# Designing a minibinder for a Trm112 family protein

The target is a Trm112 family protein from Pirellulaceae.

Target sequence: MIDEKLLKWVRCPITGQNLHPADDSLLTALNEKISAGDLRDRSDQLVGESLQGGLVSENAEYLYPVRGGIPSLVADAAIELGD

Starting binder sequence: HNRRRRRLRRPRIRVRLRRMRDRRLRRRIERDIERAFRRYERRLFRGDPPQRVVVDAVETVPDVVANYGADVRIVDLEINLPDGRRIHLQLELQ

Here is the predicted structure of the unmutated complex.
């Protein structure tokens, strides 16, 4: 969905790392949390819309939502991955 | 409500060069890049696919920077879409 040419230019706004598309299993797990009202971004805002995709930092700490082929590469909108 | 009843926001692409100590040169380059981005803002406003427009805009940044001979490595972009979404990109040049 996202144009792969963009991936070579963009960096994680928090860590400066390269970004990779999220796999389907991760998106499914996050979307289950979204539907349950259990997922918040770094600004402590409830994520209310399902994810069509995401970009994950190389260290797998952060996911940035992709909607309509456009990433939200904002530190405040990042979703922390990990327990 | 559909798109015809919502006012589209005027798109903007704002630029910030990181790690540049010469403030006059930095701002001059930032303005020149933003000026070069006006055609991409117009494409966004007329409804061109944002992912395509963003790629095209990003690819012009090295060309503008090269005109100044400055060592610019990190460029932050803020892209305000007509639907109100705000995209932030951090680009690494070279």
């Amino acid at each position: 969905m996202i144009d792969e040419k963009l991936l070579k230019w963009v960096r994680c706004p928090i860590t400066g790392q390269n970004l990779h598309p999220a796999d389907d299993s991760l998106l499914t797990a996050l979307n289950e949390k979204i539907s349950a009202g259990d997922l918040r971004d770094r600004s402590d805002q409830l994520v209310g819309e399902s994810l069509q995709g995401g970009l994950v930092s190389e260290n797998a700490e952060y996911l940035y939502p992709v909607r309509g082929g456009i990433p939200s590469l904002v530190a405040d909108a990042a979703i922390e991955l990990g327990d | 409500h559909n798109r015809r009843r919502r006012r589209l926001r005027r798109p903007r692409i704002r630029v910030r060069l990181r790690r540049m100590r010469d403030r006059r040169l930095r701002r001059r380059i930032e303005r020149d890049i933003e000026r070069a981005f006006r055609r991409y803002e117009r494409r966004l406003f007329r409804g061109d696919p944002p992912q395509r427009v963003v790629v095209d805009a990003v690819e012009t940044v090295p060309d503008v920077v090269a005109n100044y001979g400055a060592d610019v490595r990190i460029v932050d972009l803020e892209i305000n879409l007509p639907d109100g979404r705000r995209i932030h990109l951090q680009l690494e040049l070279q």

All structures here, and all verdicts on whether a change strengthens, weakens or maintains binding, come from computation rather than measurement.

1. E92K, in the binder's third strand, is predicted to be neutral. Neither the starting design nor this variant settles into a reliable position on the target, so there are no trustworthy contacts with which to interpret the charge reversal. The starting design remains the running best.

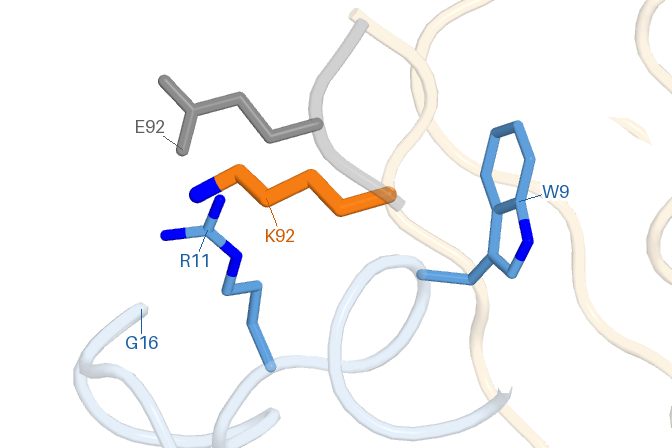
E92K is shown with target Trp9, Arg11 and Gly16, with the old side chain in gray, the new one in orange and target residues in blue. Throughout, dashed lines are the polar contacts of just the one model drawn; the text follows the consensus of the predictions, so the two can differ.

2. Q90F, in the same strand, is computed to be highly favorable. The binder now has a defined placement, in which its Phe90 forms a backbone hydrogen bond with target Arg11 and lies against target Arg11, Cys12, Pro13 and Leu73. An aromatic ring probably covers this largely nonpolar patch better than a flexible, polar glutamine can. This variant becomes the running best.

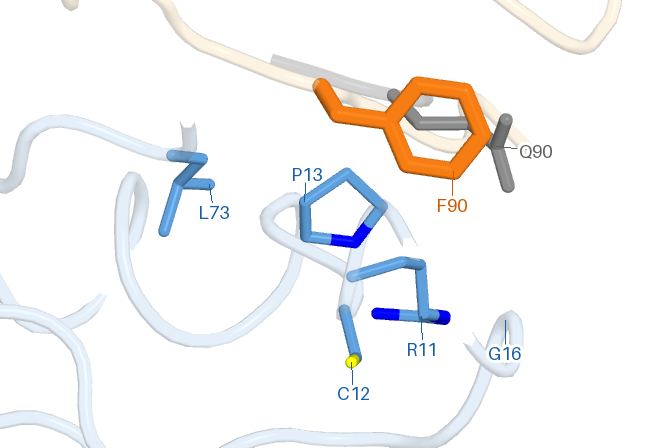
Q90F is shown with target Arg11, Cys12, Pro13 and Leu73.

3. Together, L89M and Q94L are predicted to be harmful. In the third strand, Met89 keeps leucine's contact with target Pro71 and also reaches target Leu6, while the binder's last residue loses a faint contact with target Arg11. These small shifts do not explain the result, and neither change is kept.

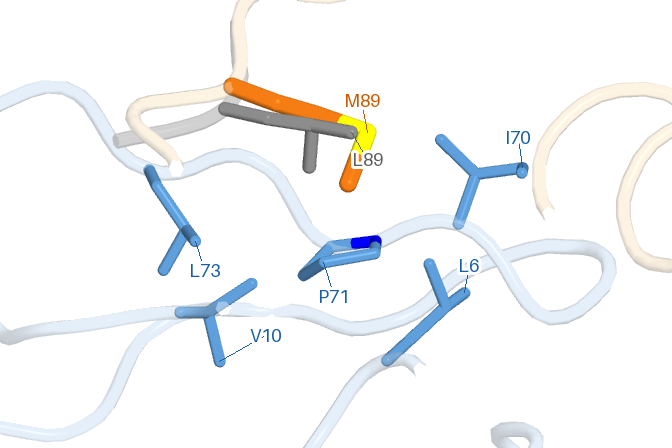
L89M is shown among target Leu6, Val10, Ile70, Pro71 and Leu73.

4. R52M in the second helix and R85D in the third strand are predicted to be harmless as a pair, with no real gain. Binder Arg52 only grazes target Asp3, as binder Arg85 does target Arg67, and their replacements make no lasting contact. Both positions appear peripheral, and the running best keeps its arginines.

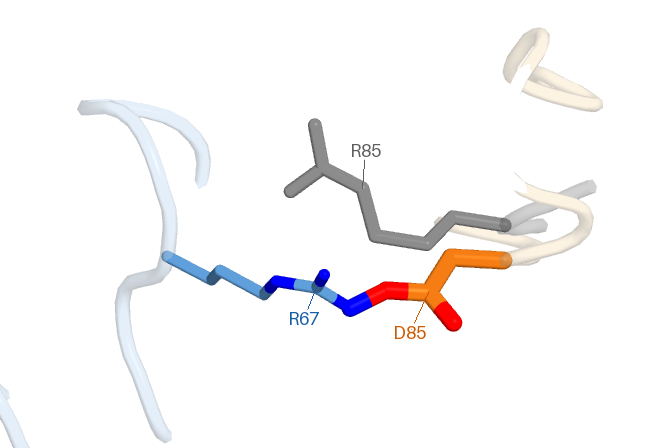
R85D is shown with target Arg67.

5. Combining I87L with E92K is predicted to be severely damaging. In the running best, Ile87 rests against target Ile70, while Glu92 forms a backbone hydrogen bond with target Trp9 and a salt bridge with target Arg11. The variant has no dependable placement and is dropped. Putting a positive lysine beside that arginine is a plausible cause, though I87L may contribute.

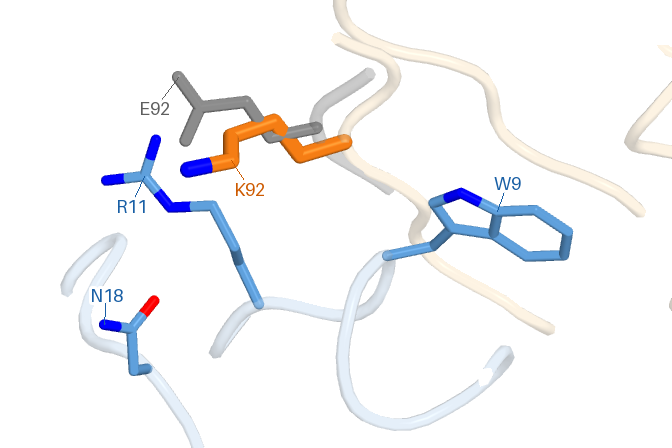
E92K is shown with target Trp9, Arg11 and Asn18.

6. The variant with Q51N and E92T is computed to be unfavorable. From the second helix, binder Gln51 hydrogen bonds to the backbone of target Met1 and Asp3 and touches target Ile2, Asp3, Gly69 and Ile70. The shorter asparagine retains only the Gly69 contact. Binder Thr92 keeps the backbone bond but cannot form the salt bridge, and the bridge from binder Glu59 to target Lys5 also disappears. Either change could be responsible, and both are set aside.

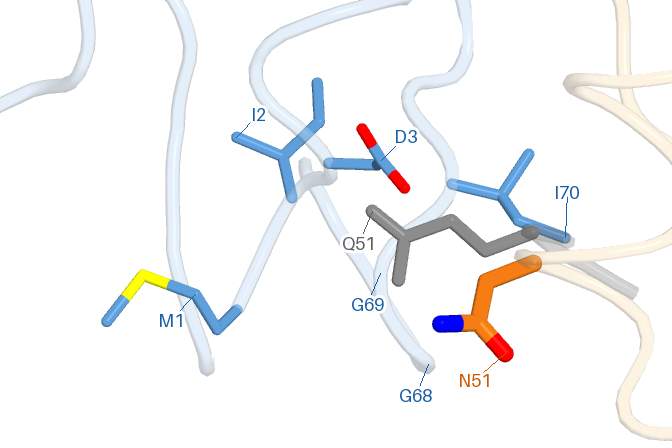
Q51N is shown with target Met1, Ile2, Asp3, Gly69 and Ile70.

7. L89P is predicted to be very harmful. Binder Leu89 sits against target Pro71, but with proline in its place the binder has no clear docking position. Proline lacks a backbone NH and fits poorly in strands, so it likely distorts the segment that pairs with the target. Leucine stays.

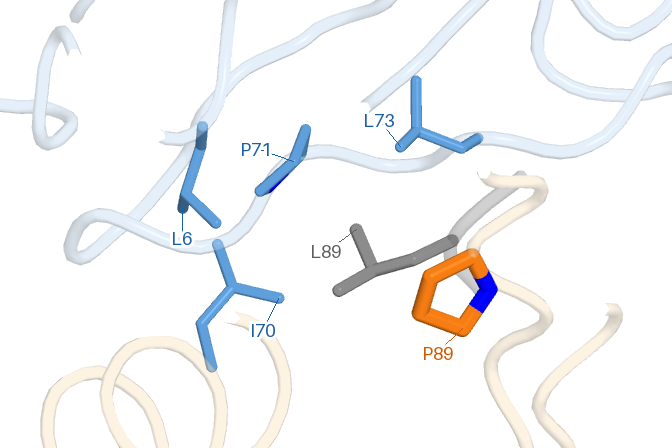
L89P is shown with target Leu6, Ile70, Pro71 and Leu73.

8. L93A, in the loop after the third strand, is computed to be unfavorable. Leucine leans on target Trp9, which alanine hardly reaches. Binder Val55 and Glu59 also lose that ring as binder Pro62 gains it, and binder Gln51 loses its hydrogen bond to target Asp3. The smaller side chain may let the interface shift, and it is not carried forward.

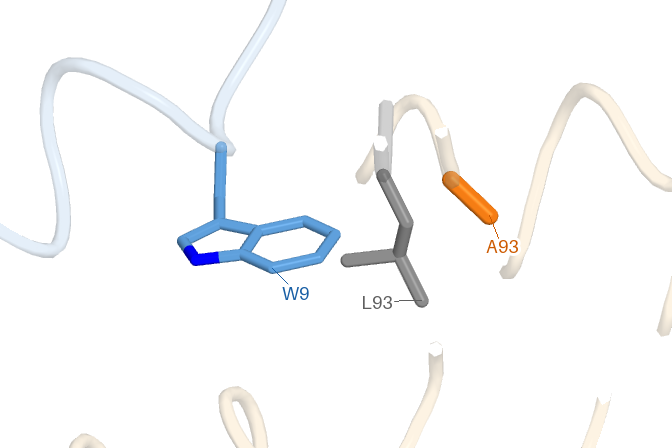
L93A is shown with target Trp9.

9. F90I is predicted to be strongly damaging. Binder Phe90 covers target Arg11, Cys12, Pro13 and Leu73, whereas the isoleucine variant finds no reliable placement. Hydrophobicity alone seems insufficient here, and the patch probably needs the reach and flat face of a ring. The running best is unchanged.

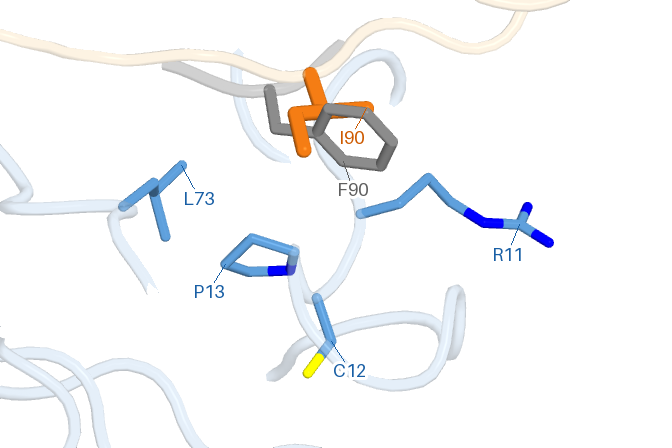
F90I is shown with target Arg11, Cys12, Pro13 and Leu73.

10. Pairing H88A with E92R is predicted to be harmful. Both strand positions keep their backbone hydrogen bonds, but Ala88 gives up histidine's contact with target Val74, and Arg92 replaces the salt bridge with a like charge beside target Arg11. Binder Phe90 also slips off target Cys12 and Leu73. Repulsion and reduced packing may both matter, and the pair is discarded.

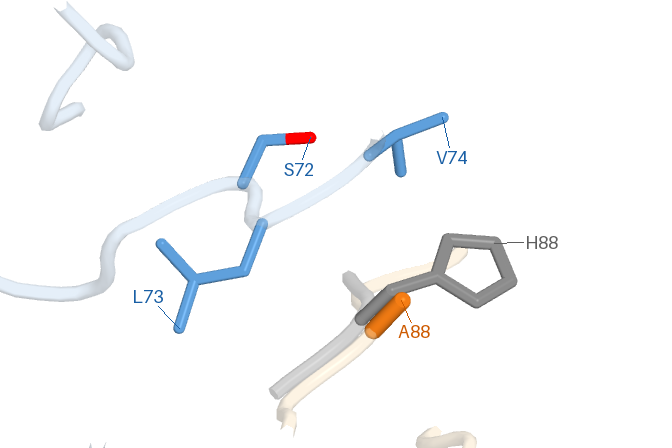
H88A is shown with target Ser72, Leu73 and Val74.

11. P62R and I74Y are together predicted to be advantageous. In the second helix, Pro62 has no stable target contact, whereas Arg62 lies against target Trp9. Position 74, in the second strand, has no steady partner before or after. Arginine suits an aromatic face, and removing proline may steady the helix, but the effect of I74Y cannot be separated out. Although binder Phe90 loses target Leu73 and binder Leu93 loses target Trp9, this variant becomes the running best.

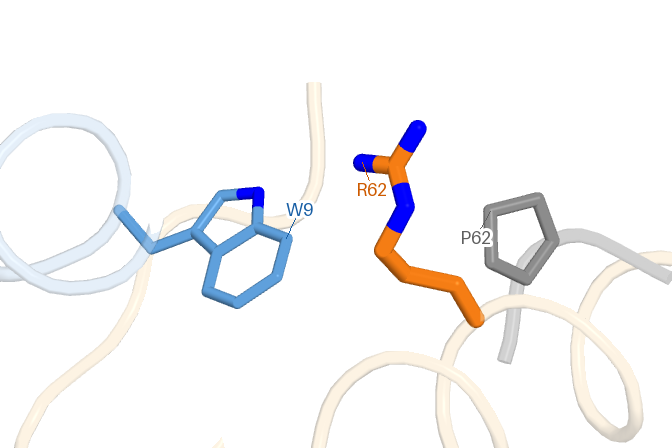
P62R is shown with target Trp9.

12. On its own, E92D is computed to be unfavorable. Like glutamate, aspartate makes the backbone bond to target Trp9 and both touches and forms a salt bridge with target Arg11, so the contacts do not account for the difference. The longer glutamate, which is retained, may simply meet the arginine with better geometry.

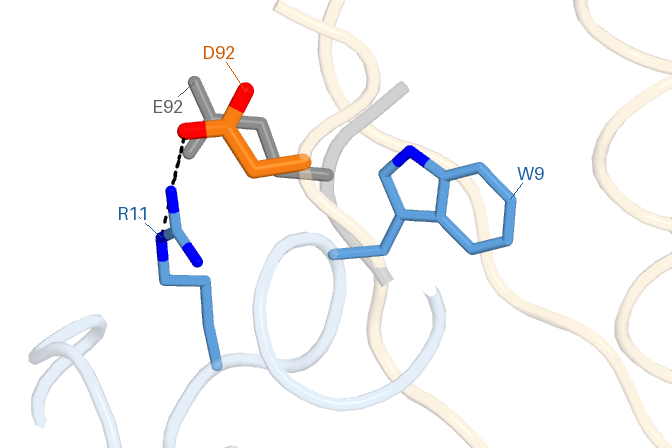
E92D is shown with target Trp9 and Arg11.

13. The combination of R7L and I87T is predicted to be helpful. Binder position 7, in a loop, makes no persistent target contact with either side chain. At position 87, isoleucine's nonpolar contact with target Ile70 gives way to a hydrogen bond from threonine to the backbone of target Pro71. That bond is an appealing explanation, though no variant isolates it. Both changes join the running best.

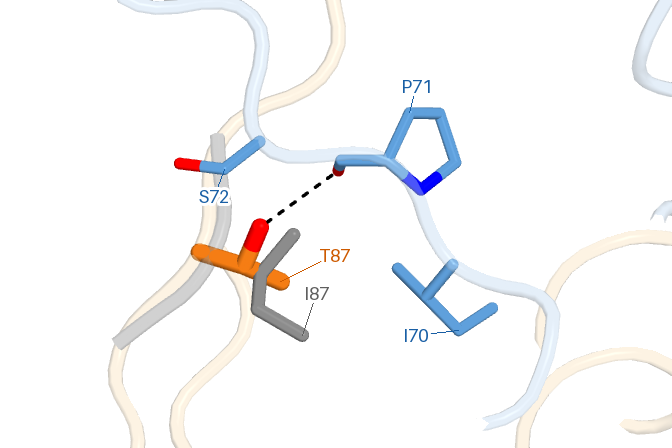
I87T is shown with target Ile70, Pro71 and Ser72.

14. H88L with F90Y is predicted to be damaging. The backbone bonds survive, and binder Leu88 adds a contact with target Val74. Binder Tyr90 keeps target Pro13 and gains target Leu73, but no longer rests on target Arg11 and Cys12. The added hydroxyl may displace the ring, although the leucine could also be at fault. Neither is adopted.

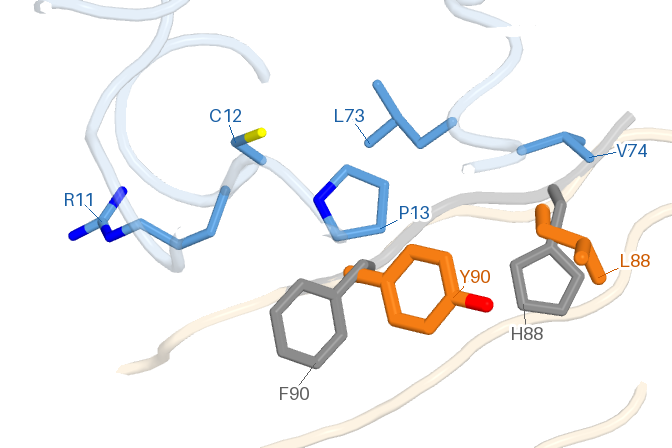
F90Y and H88L are shown with target Arg11, Cys12, Pro13, Leu73 and Val74.

15. P50D plus E92D is computed to be highly unfavorable. In the second helix, Pro50 only brushes target Ile70, and Asp50 is similarly distant from target Gly68 and Ile70. Binder Asp92 keeps glutamate's contacts, yet binder His88 loses its backbone bond to target Leu73, and binder Leu89 loses target Pro71. E92D alone carries a smaller penalty in an earlier design, suggesting that P50D adds to the harm. The running best stands.

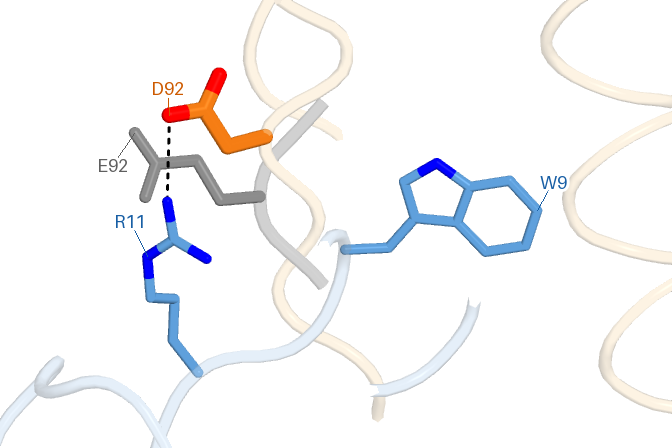
E92D is shown beside target Trp9 and Arg11.

16. V54T, in the second helix, is predicted to be very damaging. Threonine keeps valine's contact with target Ile70 and adds target Leu6, but binder Thr87 loses its hydrogen bond to target Pro71. Valine and threonine are similar in shape, so the likely cost is placing a hydroxyl among nonpolar neighbors. Valine is kept.

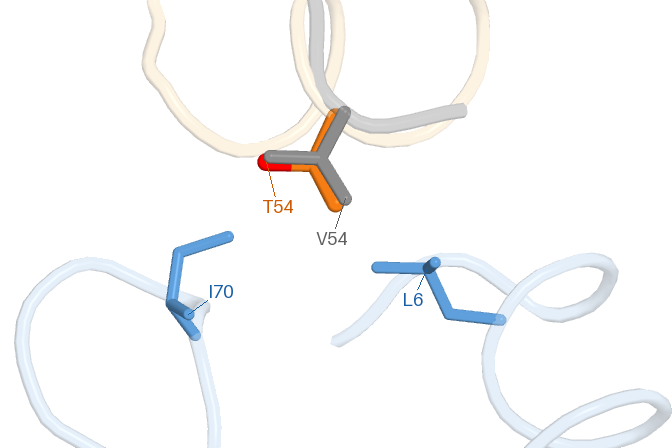
V54T is shown with target Leu6 and Ile70.

The best design overall is variant 13, which carries R7L, P62R, I74Y, I87T and Q90F. It has a confidently modelled interface and is predicted to bind far better than the starting design.

Final binder sequence: HNRRRRLLRRPRIRVRLRRMRDRRLRRRIERDIERAFRRYERRLFRGDPPQRVVVDAVETVRDVVANYGADVRYVDLEINLPDGRRTHLFLELQ

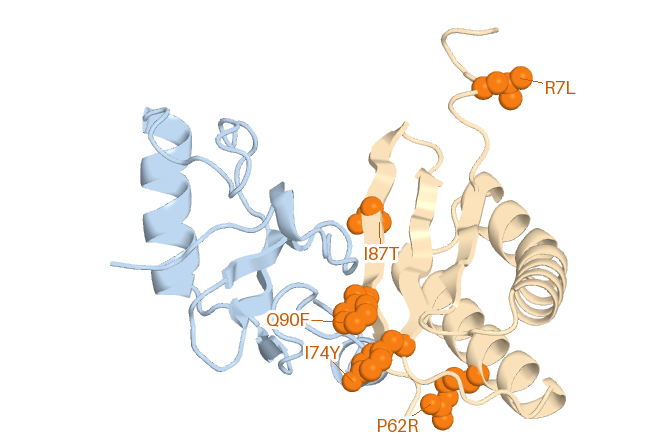
The final complex is shown with the target in pale blue, the binder in pale orange and side chains that differ from the start as orange spheres.

The predictions favor a binder strand whose backbone at positions 88, 90 and 92 hydrogen bonds to target Leu73, Arg11 and Trp9, respectively. The clearest side-chain preferences are phenylalanine at 90, over target Arg11, Cys12 and Pro13, and glutamate at 92, paired with target Arg11. Binder Leu89 covers target Pro71, and binder Leu91 meets target Trp9 and Val10. Threonine at 87 adds a hydrogen bond, though its support comes from a paired change.

Alongside the strand, they favor a helix with Gln51 long enough to reach the target's N-terminal backbone and nonpolar Val54 against target Ile70. Binder Val55, Val58, Glu59 and Arg62 gather around target Trp9, with Glu59 also bridging to target Lys5.

They argue against proline at binder position 89, glutamine or isoleucine at 90, the shorter aspartate at 92, alanine at 93 and polar threonine at 54. Paired changes also suggest avoiding a positive charge at 92, where it would face target Arg11.